Side-chain requirements of a nanobody against a polymerase beta nucleotidyltransferase domain

This site asks a binder to satisfy different kinds of chemistry side by side: a hydrophobic helical surface, a pair of aspartates, and a strand offering backbone hydrogen bonds. It belongs to a polymerase beta nucleotidyltransferase domain-containing protein from the Bacteroidota/Chlorobiota group. All structures here are computed, and each effect comes from comparing predicted interfaces, not from measurement.

Target sequence: MILSDTEKENIIRVISRKIDGRLKIFIYGSRIRNIASKESDIDILILSEKTISNEAIRKIKIELSESLGGTKIDIVQSTFDSKSPFVQLIEDDAVLIWERT

Starting nanobody: QVQLVETGGGLVQAGGSLRLSCAASGNIFDIYYIGWFRQAPGKQRELVAAIRGEYIRLYADSVKGRFTISRDNTKGSVYLQMNSLKPEDTAVYYCAAIRASNLNALDIYWGRGTQVTVSS

The two are predicted to dock like this:
Amino acid sequence: MILSDTEKENIIRVISRKIDGRLKIFIYGSRIRNIASKESDIDILILSEKTISNEAIRKIKIELSESLGGTKIDIVQSTFDSKSPFVQLIEDDAVLIWERT
Amino acid sequence: QVQLVETGGGLVQAGGSLRLSCAASGNIFDIYYIGWFRQAPGKQRELVAAIRGEYIRLYADSVKGRFTISRDNTKGSVYLQMNSLKPEDTAVYYCAAIRASNLNALDIYWGRGTQVTVSS
């Protein structure tokens, strides 16, 4: 996975302090396939207890992009009770970097 | 509205190949993923592959290594190359366009579907 420990810690801190309850944070896409550069997009899946508002997602993206040198941040979100077929496929290709019970 | 047209289905022997095409038109600027779903008789519709941007390509375990999703940047068409086909791949295949990054509130546009039949 092409993310430093400092970058992972920043991602975890920014997301986890804005979201209450059960939470999982995953990285997927080019960063986990070792085909990315440090300028490549960071693709994040968030699983949370409740749906996260679009405003909160936008604020998280801005703060992460700024803390990570202007890197483009993409976030898909779902809840733990979701029946969306995309959640399973993304999760199968993703690396869990942090969770809170 | 988004309109999706699938082509390329048909009858093929096991071990053979087919290439499905999906042409999207209409209000396509905010499409987030394009995916291929399939539905076999008596089964639920299942997502088999999805594409977003240059690097995101997702596959169900049942098709990994055999199916490849791709996009023609000049035409905007999405393709599903299906190799080493098995009788269990027999299904109606649907192209789908997904507008939302909130996966609880999916906004899915469906094509009409194209039949793929794999005979033993």
């Amino acid at each position: 996975m092409i993310l430093s420990d400092t970058e992972k810690e920043n991602i975890i801190r920014v997301i986890s302090r804005k979201i209450d309850g059960r939470l999982k944070i995953f990285i997927y896409g080019s960063r986990i396939r070792n085909i990315a550069s440090k300028e490549s997009d960071i693709d994040i899946l968030i699983l949370s207890e409740k749906t996260i508002s679009n405003e909160a997602i936008r604020k998280i993206k801005i703060e992460l992009s700024e803390s990570l040198g202007g890197t483009k941040i993409d976030i898909v979100q779902s809840t733990f009770d979701s029946k969306s077929p995309f959640v399973q496929l993304i999760e199968d290709d993703a690396v869990l970097i942090w969770e809170r019970t | 509205q988004v309109q999706l047209v699938e082509t390329g289905g048909g009858l093929v022997q096991a071990g053979g190949s087919l290439r499905l095409s999906c042409a999207a038109s209409g209000n396509i600027f905010d499409i987030y993923y394009i995916g291929w779903f399939r539905q076999a008789p008596g089964k639920q519709r299942e997502l088999v592959a999805a594409i977003r941007g240059e690097y995101i390509r997702l596959y169900a375990d049942s098709v990994k290594g055999r199916f490849t999703i791709s996009r023609d940047n000049t035409k905007g068409s999405v393709y599903l190359q299906m190799n080493s086909l098995k009788p269990e791949d027999t299904a109606v295949y649907y192209c789908a366009a997904i507008r939302a990054s909130n996966l609880n509130a999916l906004d899915i546009y469906w094509g009409r579907g194209t039949q793929v039949t794999v005979s033993s």

Numbering is sequential along each chain, without an antibody scheme, and residues are the nanobody's unless assigned to the target. Initially, framework and loop residues surround the target's helical Phe86, CDR2 reaches target Asp43 and Asp74, and CDR3 follows the strand around target Gln77. Each mutant is compared with the parent sequence, meaning the best design so far.

(1) Leucine in place of Ser101, with histidine in place of Asn104, is predicted to impair binding severely. In the parent, these CDR3 residues hydrogen-bond to the target strand, Ser101 through its backbone to Gln77 and Asn104 to Ser78 and Thr79. The mutant cannot be placed reliably, and either larger side chain could be responsible.

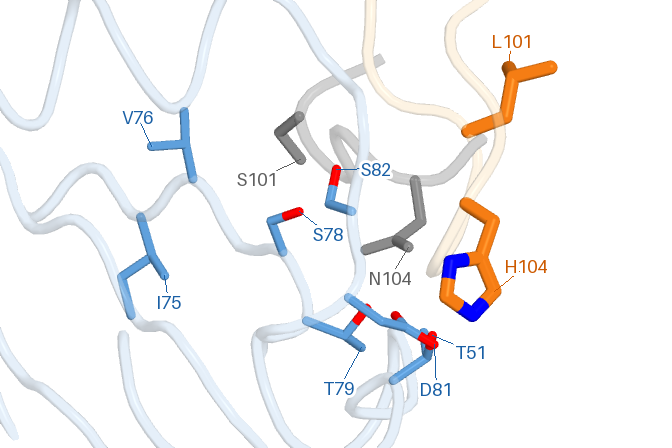
Leu101 and His104 overlaid on the parent pose near target Val76, Ser78 and Thr79, with old side chains gray, new ones orange and target residues blue. Dashes in these pictures mark polar contacts in a single prediction; the text follows the consensus of the predictions, so the two can differ.

(2) With phenylalanine in place of Ile56, the mutant scores far below the parent. This CDR2 isoleucine rests against target Tyr28 and Asp43. No dependable binding mode emerges with the ring, which may be too bulky here.

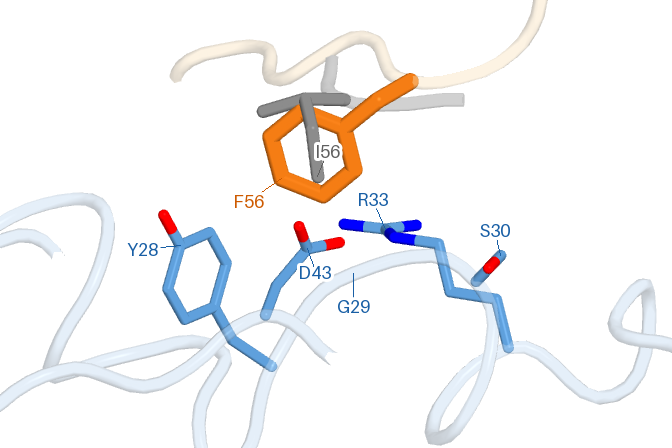
Phenylalanine in place of Ile56, near target Tyr28 and Asp43.

(3) Proline in place of Leu58 and tryptophan in place of Tyr59 make a much poorer predicted binder. In CDR2, Leu58 covers target Leu89, Ile90 and Asp93, while Tyr59 only grazes Leu89. The mutant's position is unresolved; lost packing or a distorted backbone is plausible, but the substitutions cannot be separated.

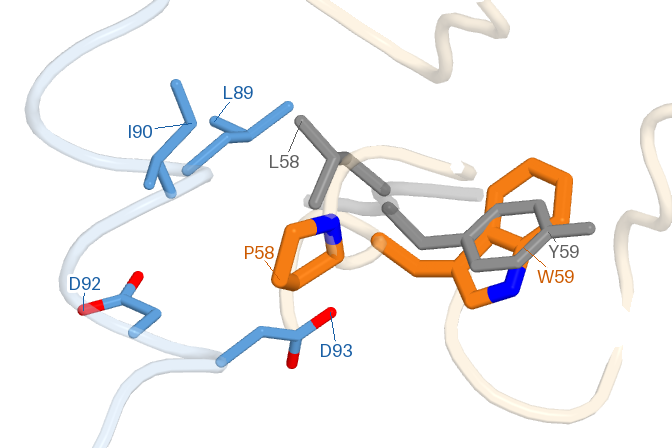
Pro58 and Trp59 overlaid on the parent pose beside target Leu89, Ile90 and Asp93.

(4) Tyrosine in place of Leu103 underperforms badly in silico. This CDR3 leucine sits among target Val76, Phe86 and Val87 while its backbone pairs with target Gln77. Tyrosine yields no trustworthy complex, perhaps because its larger, polar-tipped ring does not fit.

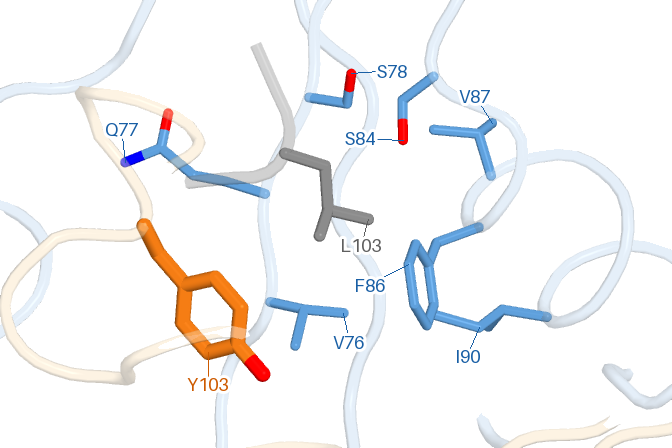
Tyr103 overlaid on the parent pose among target Val76, Phe86 and Val87.

(5) Isoleucine in place of Leu103 is predicted to be harmful, though less so than tyrosine. Size and hydrophobicity are conserved, yet the binding mode again becomes uncertain. Together, these mutants suggest that the pocket selects leucine's particular shape.

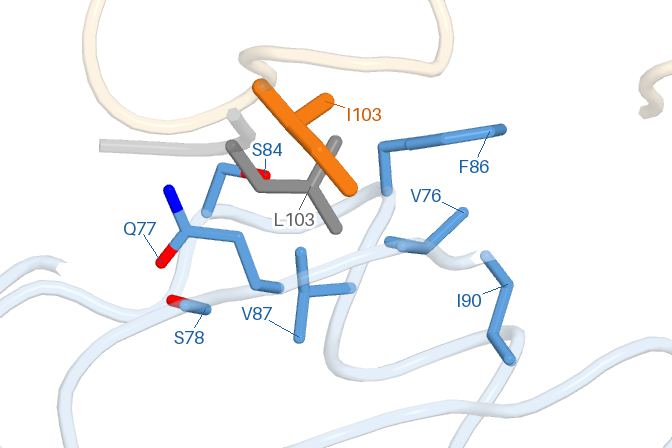
Isoleucine in place of Leu103, near target Val76, Phe86 and Val87.

(6) A mutant with phenylalanine in place of Ile98 and threonine in place of Ser101 scores far below the parent. Ile98 ordinarily contacts target Phe86, and Ser101 pairs with the target strand. Added bulk at either CDR3 position might explain why no reliable arrangement is found.

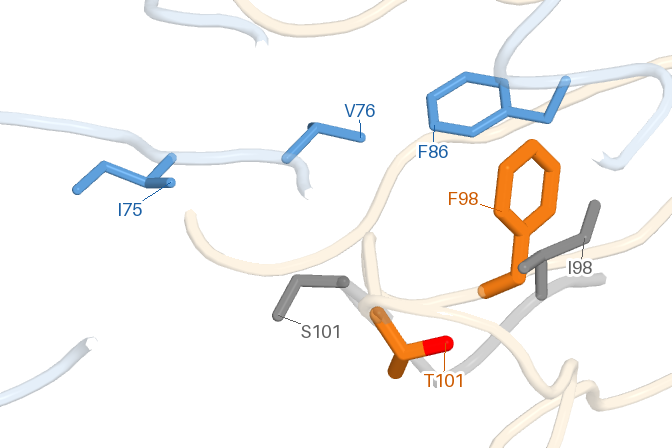
Phe98 and Thr101 with target Ile75, Val76 and Phe86.

(7) Alanine in place of Asn102 is predicted to impair binding greatly. The CDR3 asparagine lies against target Gln77, and without it the complex is poorly defined. That contact hardly explains so large an effect; asparagine may also support the loop's conformation.

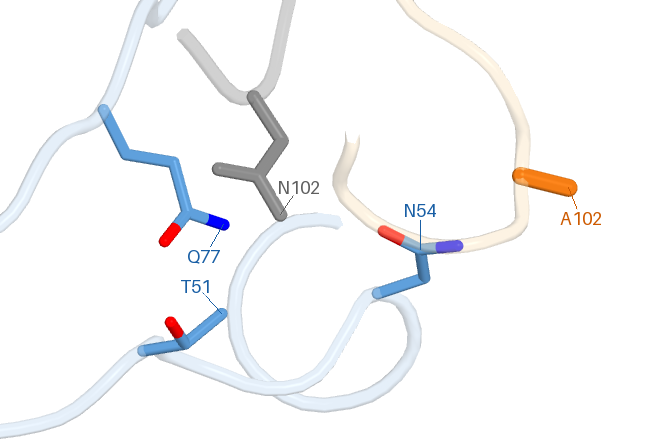
Ala102 overlaid on the parent pose near target Thr51, Asn54 and Gln77.

(8) Phenylalanine in place of Tyr33 is predicted to improve binding greatly. This CDR1 ring keeps its contact with target Phe86 but gives up a hydrogen bond to target Tyr28. In such hydrophobic surroundings, burying the hydroxyl may cost more than its bond repays. The mutant becomes the parent sequence.

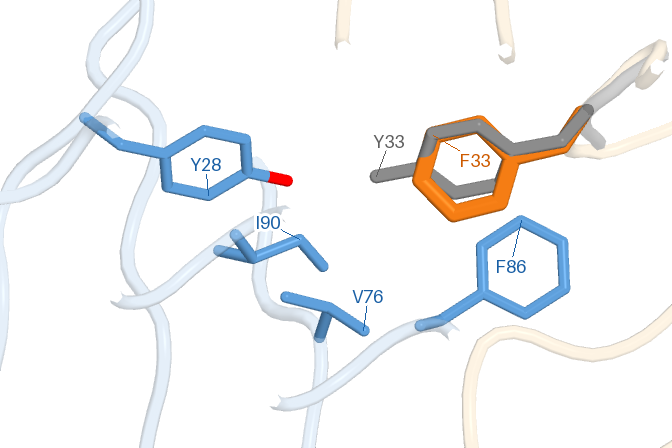
Phenylalanine in place of Tyr33, among target Tyr28, Val76, Phe86 and Ile90.

(9) Arginine in place of Tyr55, together with serine in place of Ala100, gives a better predicted binder. CDR2 position 55 keeps its backbone hydrogen bond to target Arg33 but stops packing against target Ser30 and Ile35. Neither residue at CDR3 position 100 makes a lasting target contact. Elsewhere, Asn104 gains packing against target Ser78, and Asp61 no longer lies near the like-charged target Asp92. Neither substitution can be credited alone, and both are carried forward.

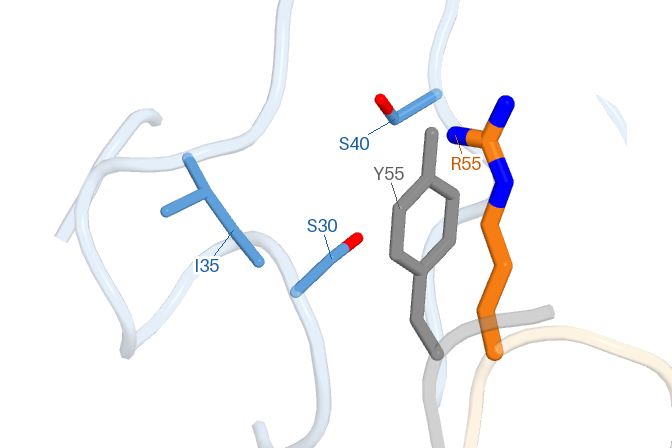
Arginine in place of Tyr55, with target Ser30, Ile35 and Ser40.

(10) With glutamate in place of Tyr59, the mutant falls far below the parent in silico. Both residues merely brush target Leu89. Lys64 gains a salt bridge to target Asp93, but Tyr32 loses its hold on target Asp74 and Val76, suggesting an indirect disturbance of the interface.

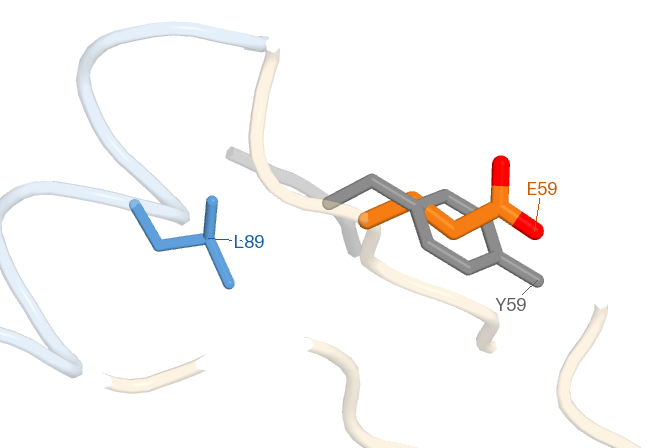
Glutamate in place of Tyr59, beside target Leu89.

(11) Leucine in place of Phe33 is predicted to be very harmful. Both side chains reach target Phe86 and Ile90, so the contacts alone do not explain the loss. A flat ring without a hydroxyl probably fills this space best.

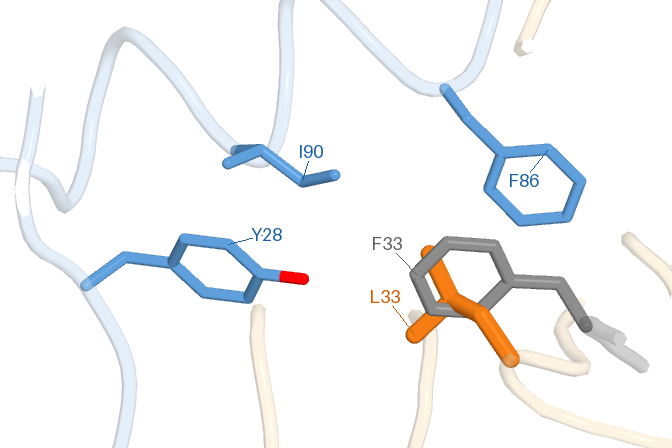
Leucine in place of Phe33, near target Tyr28, Phe86 and Ile90.

(12) Lysine in place of Tyr32 makes a far poorer predicted binder. The CDR1 tyrosine hydrogen-bonds to target Asp74 and lies against that residue and target Val76. Lysine loses these contacts and, instead of pairing with the aspartate, approaches target Lys61, where repulsion is likely.

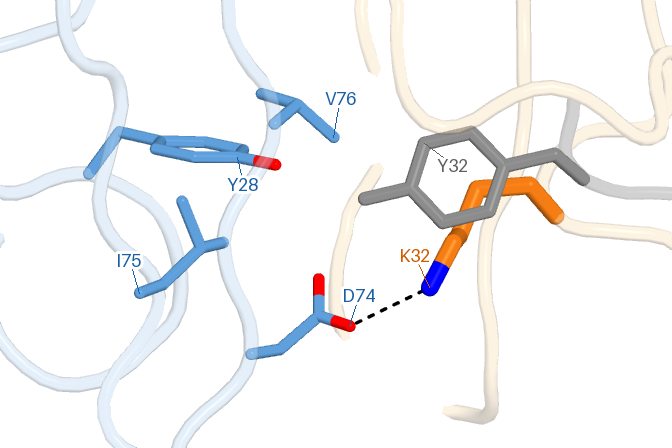
Lysine in place of Tyr32, near target Asp74 and Val76.

(13) The mutant with lysine in place of Arg52 scores below the parent. From CDR2, arginine forms salt bridges with target Asp43 and Asp74 and hydrogen-bonds to target Tyr28. Lysine retains only the Asp74 bridge, presumably because one ammonium group cannot span the partners that a broad guanidinium reaches.

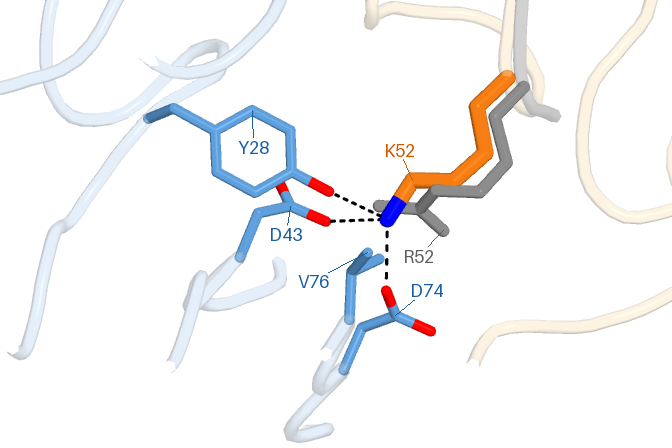
Lysine in place of Arg52, with target Tyr28, Asp43 and Asp74.

(14) Lysine in place of Tyr59, combined with aspartate in place of Asn102, underperforms greatly in silico. Their respective contacts with target Leu89 and Gln77 persist, and Leu103 gains a backbone hydrogen bond to target Ser84. However, Tyr32 parts from target Asp74, and Leu58 from target Asp93. The resemblance to mutant 10 points toward the loss of Tyr59, without clearing Asp102.

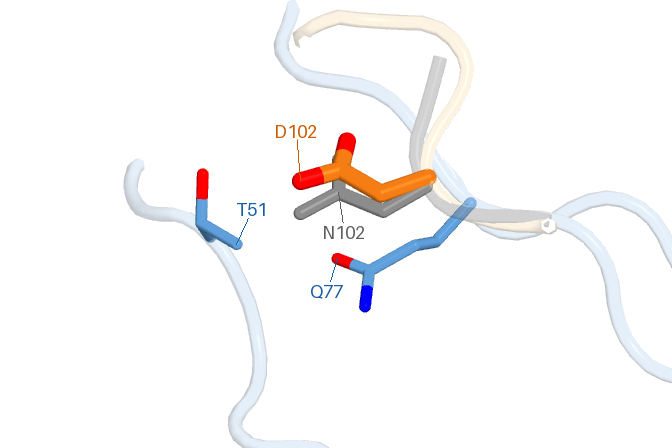
Aspartate in place of Asn102, near target Thr51 and Gln77.

(15) Tyrosine in place of Arg55, with proline in place of Leu106, is predicted to be harmless but no improvement. Tyr55 packs against target Ser30 without the backbone bond to target Arg33, and CDR3 position 106 loses a marginal contact with target Ser84. Lys64 also gains a salt bridge to target Asp93. Both positions appear tolerant, although opposing effects could cancel. The parent is retained.

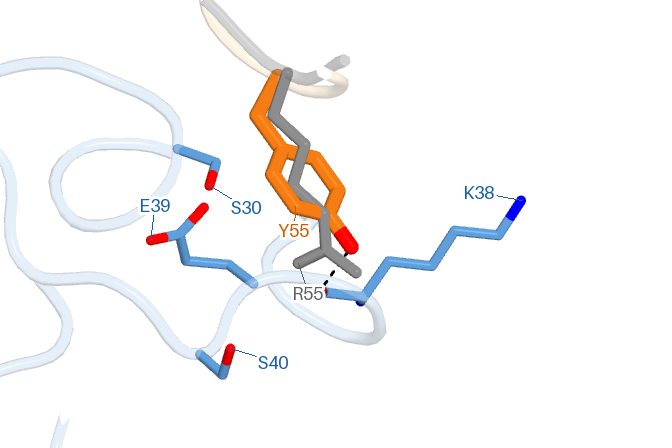
Tyrosine in place of Arg55, near target Ser30, Lys38 and Ser40.

(16) Glycine in place of Asn104 is predicted to impair binding severely. The asparagine packs against and hydrogen-bonds to target Ser78 and Thr79, including the latter's backbone. Glycine removes the amide and probably loosens the loop, and the nanobody finds no well-defined position.

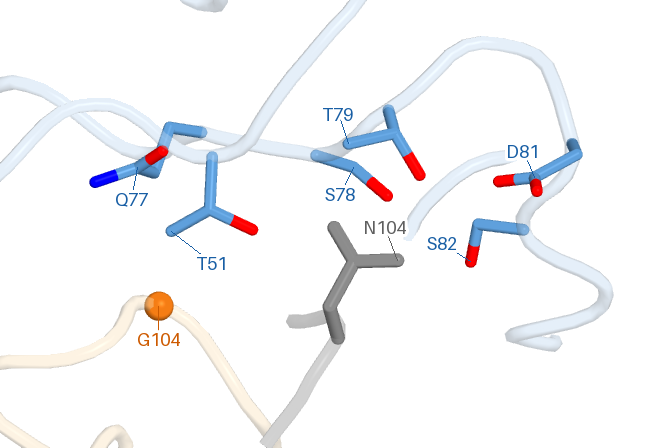
Gly104 overlaid on the parent pose near target Ser78 and Thr79.

(17) With glutamate in place of Arg57, the mutant scores about level with the parent. A glancing contact between this CDR2 position and target Arg33 becomes a backbone hydrogen bond. Charge seems to matter little here, and the substitution is not kept.

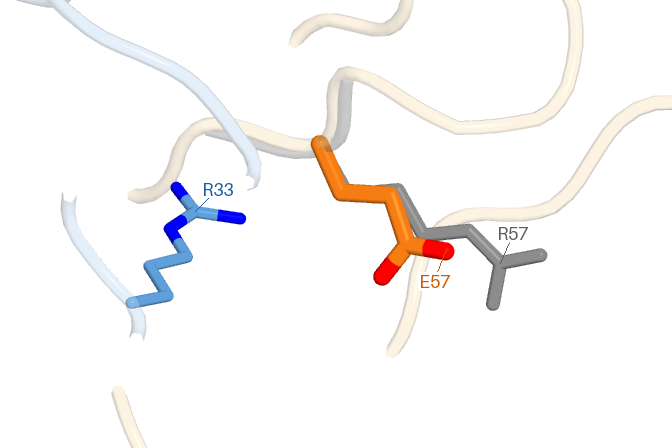
Glutamate in place of Arg57, beside target Arg33.

(18) Proline in place of Arg52 and histidine in place of Ile98 yield a much poorer predicted binder. Pro52 contacts target Ile90 but abandons both target aspartates and Tyr28, while His98 still meets target Phe86. Tyr32 packs less against target Asp74, and gains elsewhere, including a salt bridge from Glu54 to target Lys72, do not compensate. Losing arginine is a likely cause, given mutant 13, though histidine may contribute.

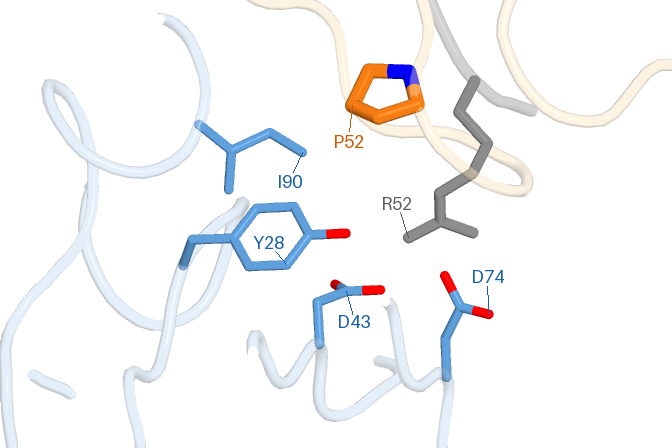
Proline in place of Arg52, with target Tyr28, Asp43, Asp74 and Ile90.

The best design overall is mutant 9, carrying Phe33, Arg55 and Ser100. It scores far above the starting nanobody, and its interface is predicted with confidence.

Final sequence: QVQLVETGGGLVQAGGSLRLSCAASGNIFDIYFIGWFRQAPGKQRELVAAIRGERIRLYADSVKGRFTISRDNTKGSVYLQMNSLKPEDTAVYYCAAIRSSNLNALDIYWGRGTQVTVSS

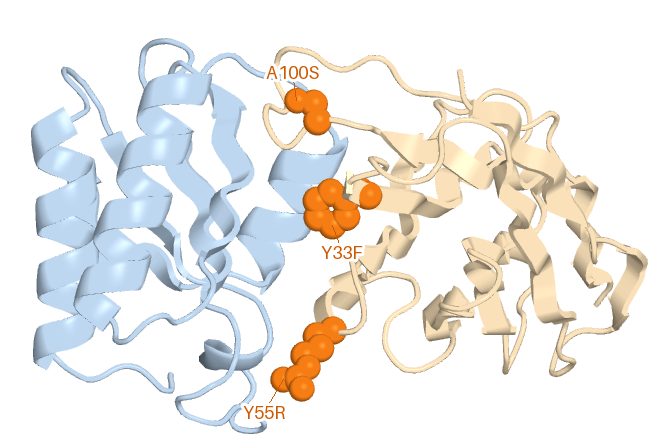
The whole final complex, with the target pale blue, the nanobody pale orange and side chains that differ from the start as orange spheres.

The predictions favor a close-fitting hydrophobic cover for the target helix around Phe86, Leu89 and Ile90. Phenylalanine suits position 33 better than tyrosine or leucine, and is accompanied by Phe37, Leu47, Ala50, Leu58 and Ile98. At the acidic patch, they favor arginine at 52 to bridge both target aspartates, tyrosine at 32 to engage target Asp74, and isoleucine at 56. Along the target strand, they favor keeping Ser101, Asn102, Leu103 and Asn104, which combine backbone pairing, a snug leucine and amide hydrogen bonds.

The changes to avoid, on this computed evidence, are aromatic rings at 56 or 103, trimming either of those asparagines, and charged replacements for Tyr32 or Tyr59. Even conservative exchanges at 52 and 103 are disfavored, whereas positions 55, 57 and 106 appear to leave room for variation.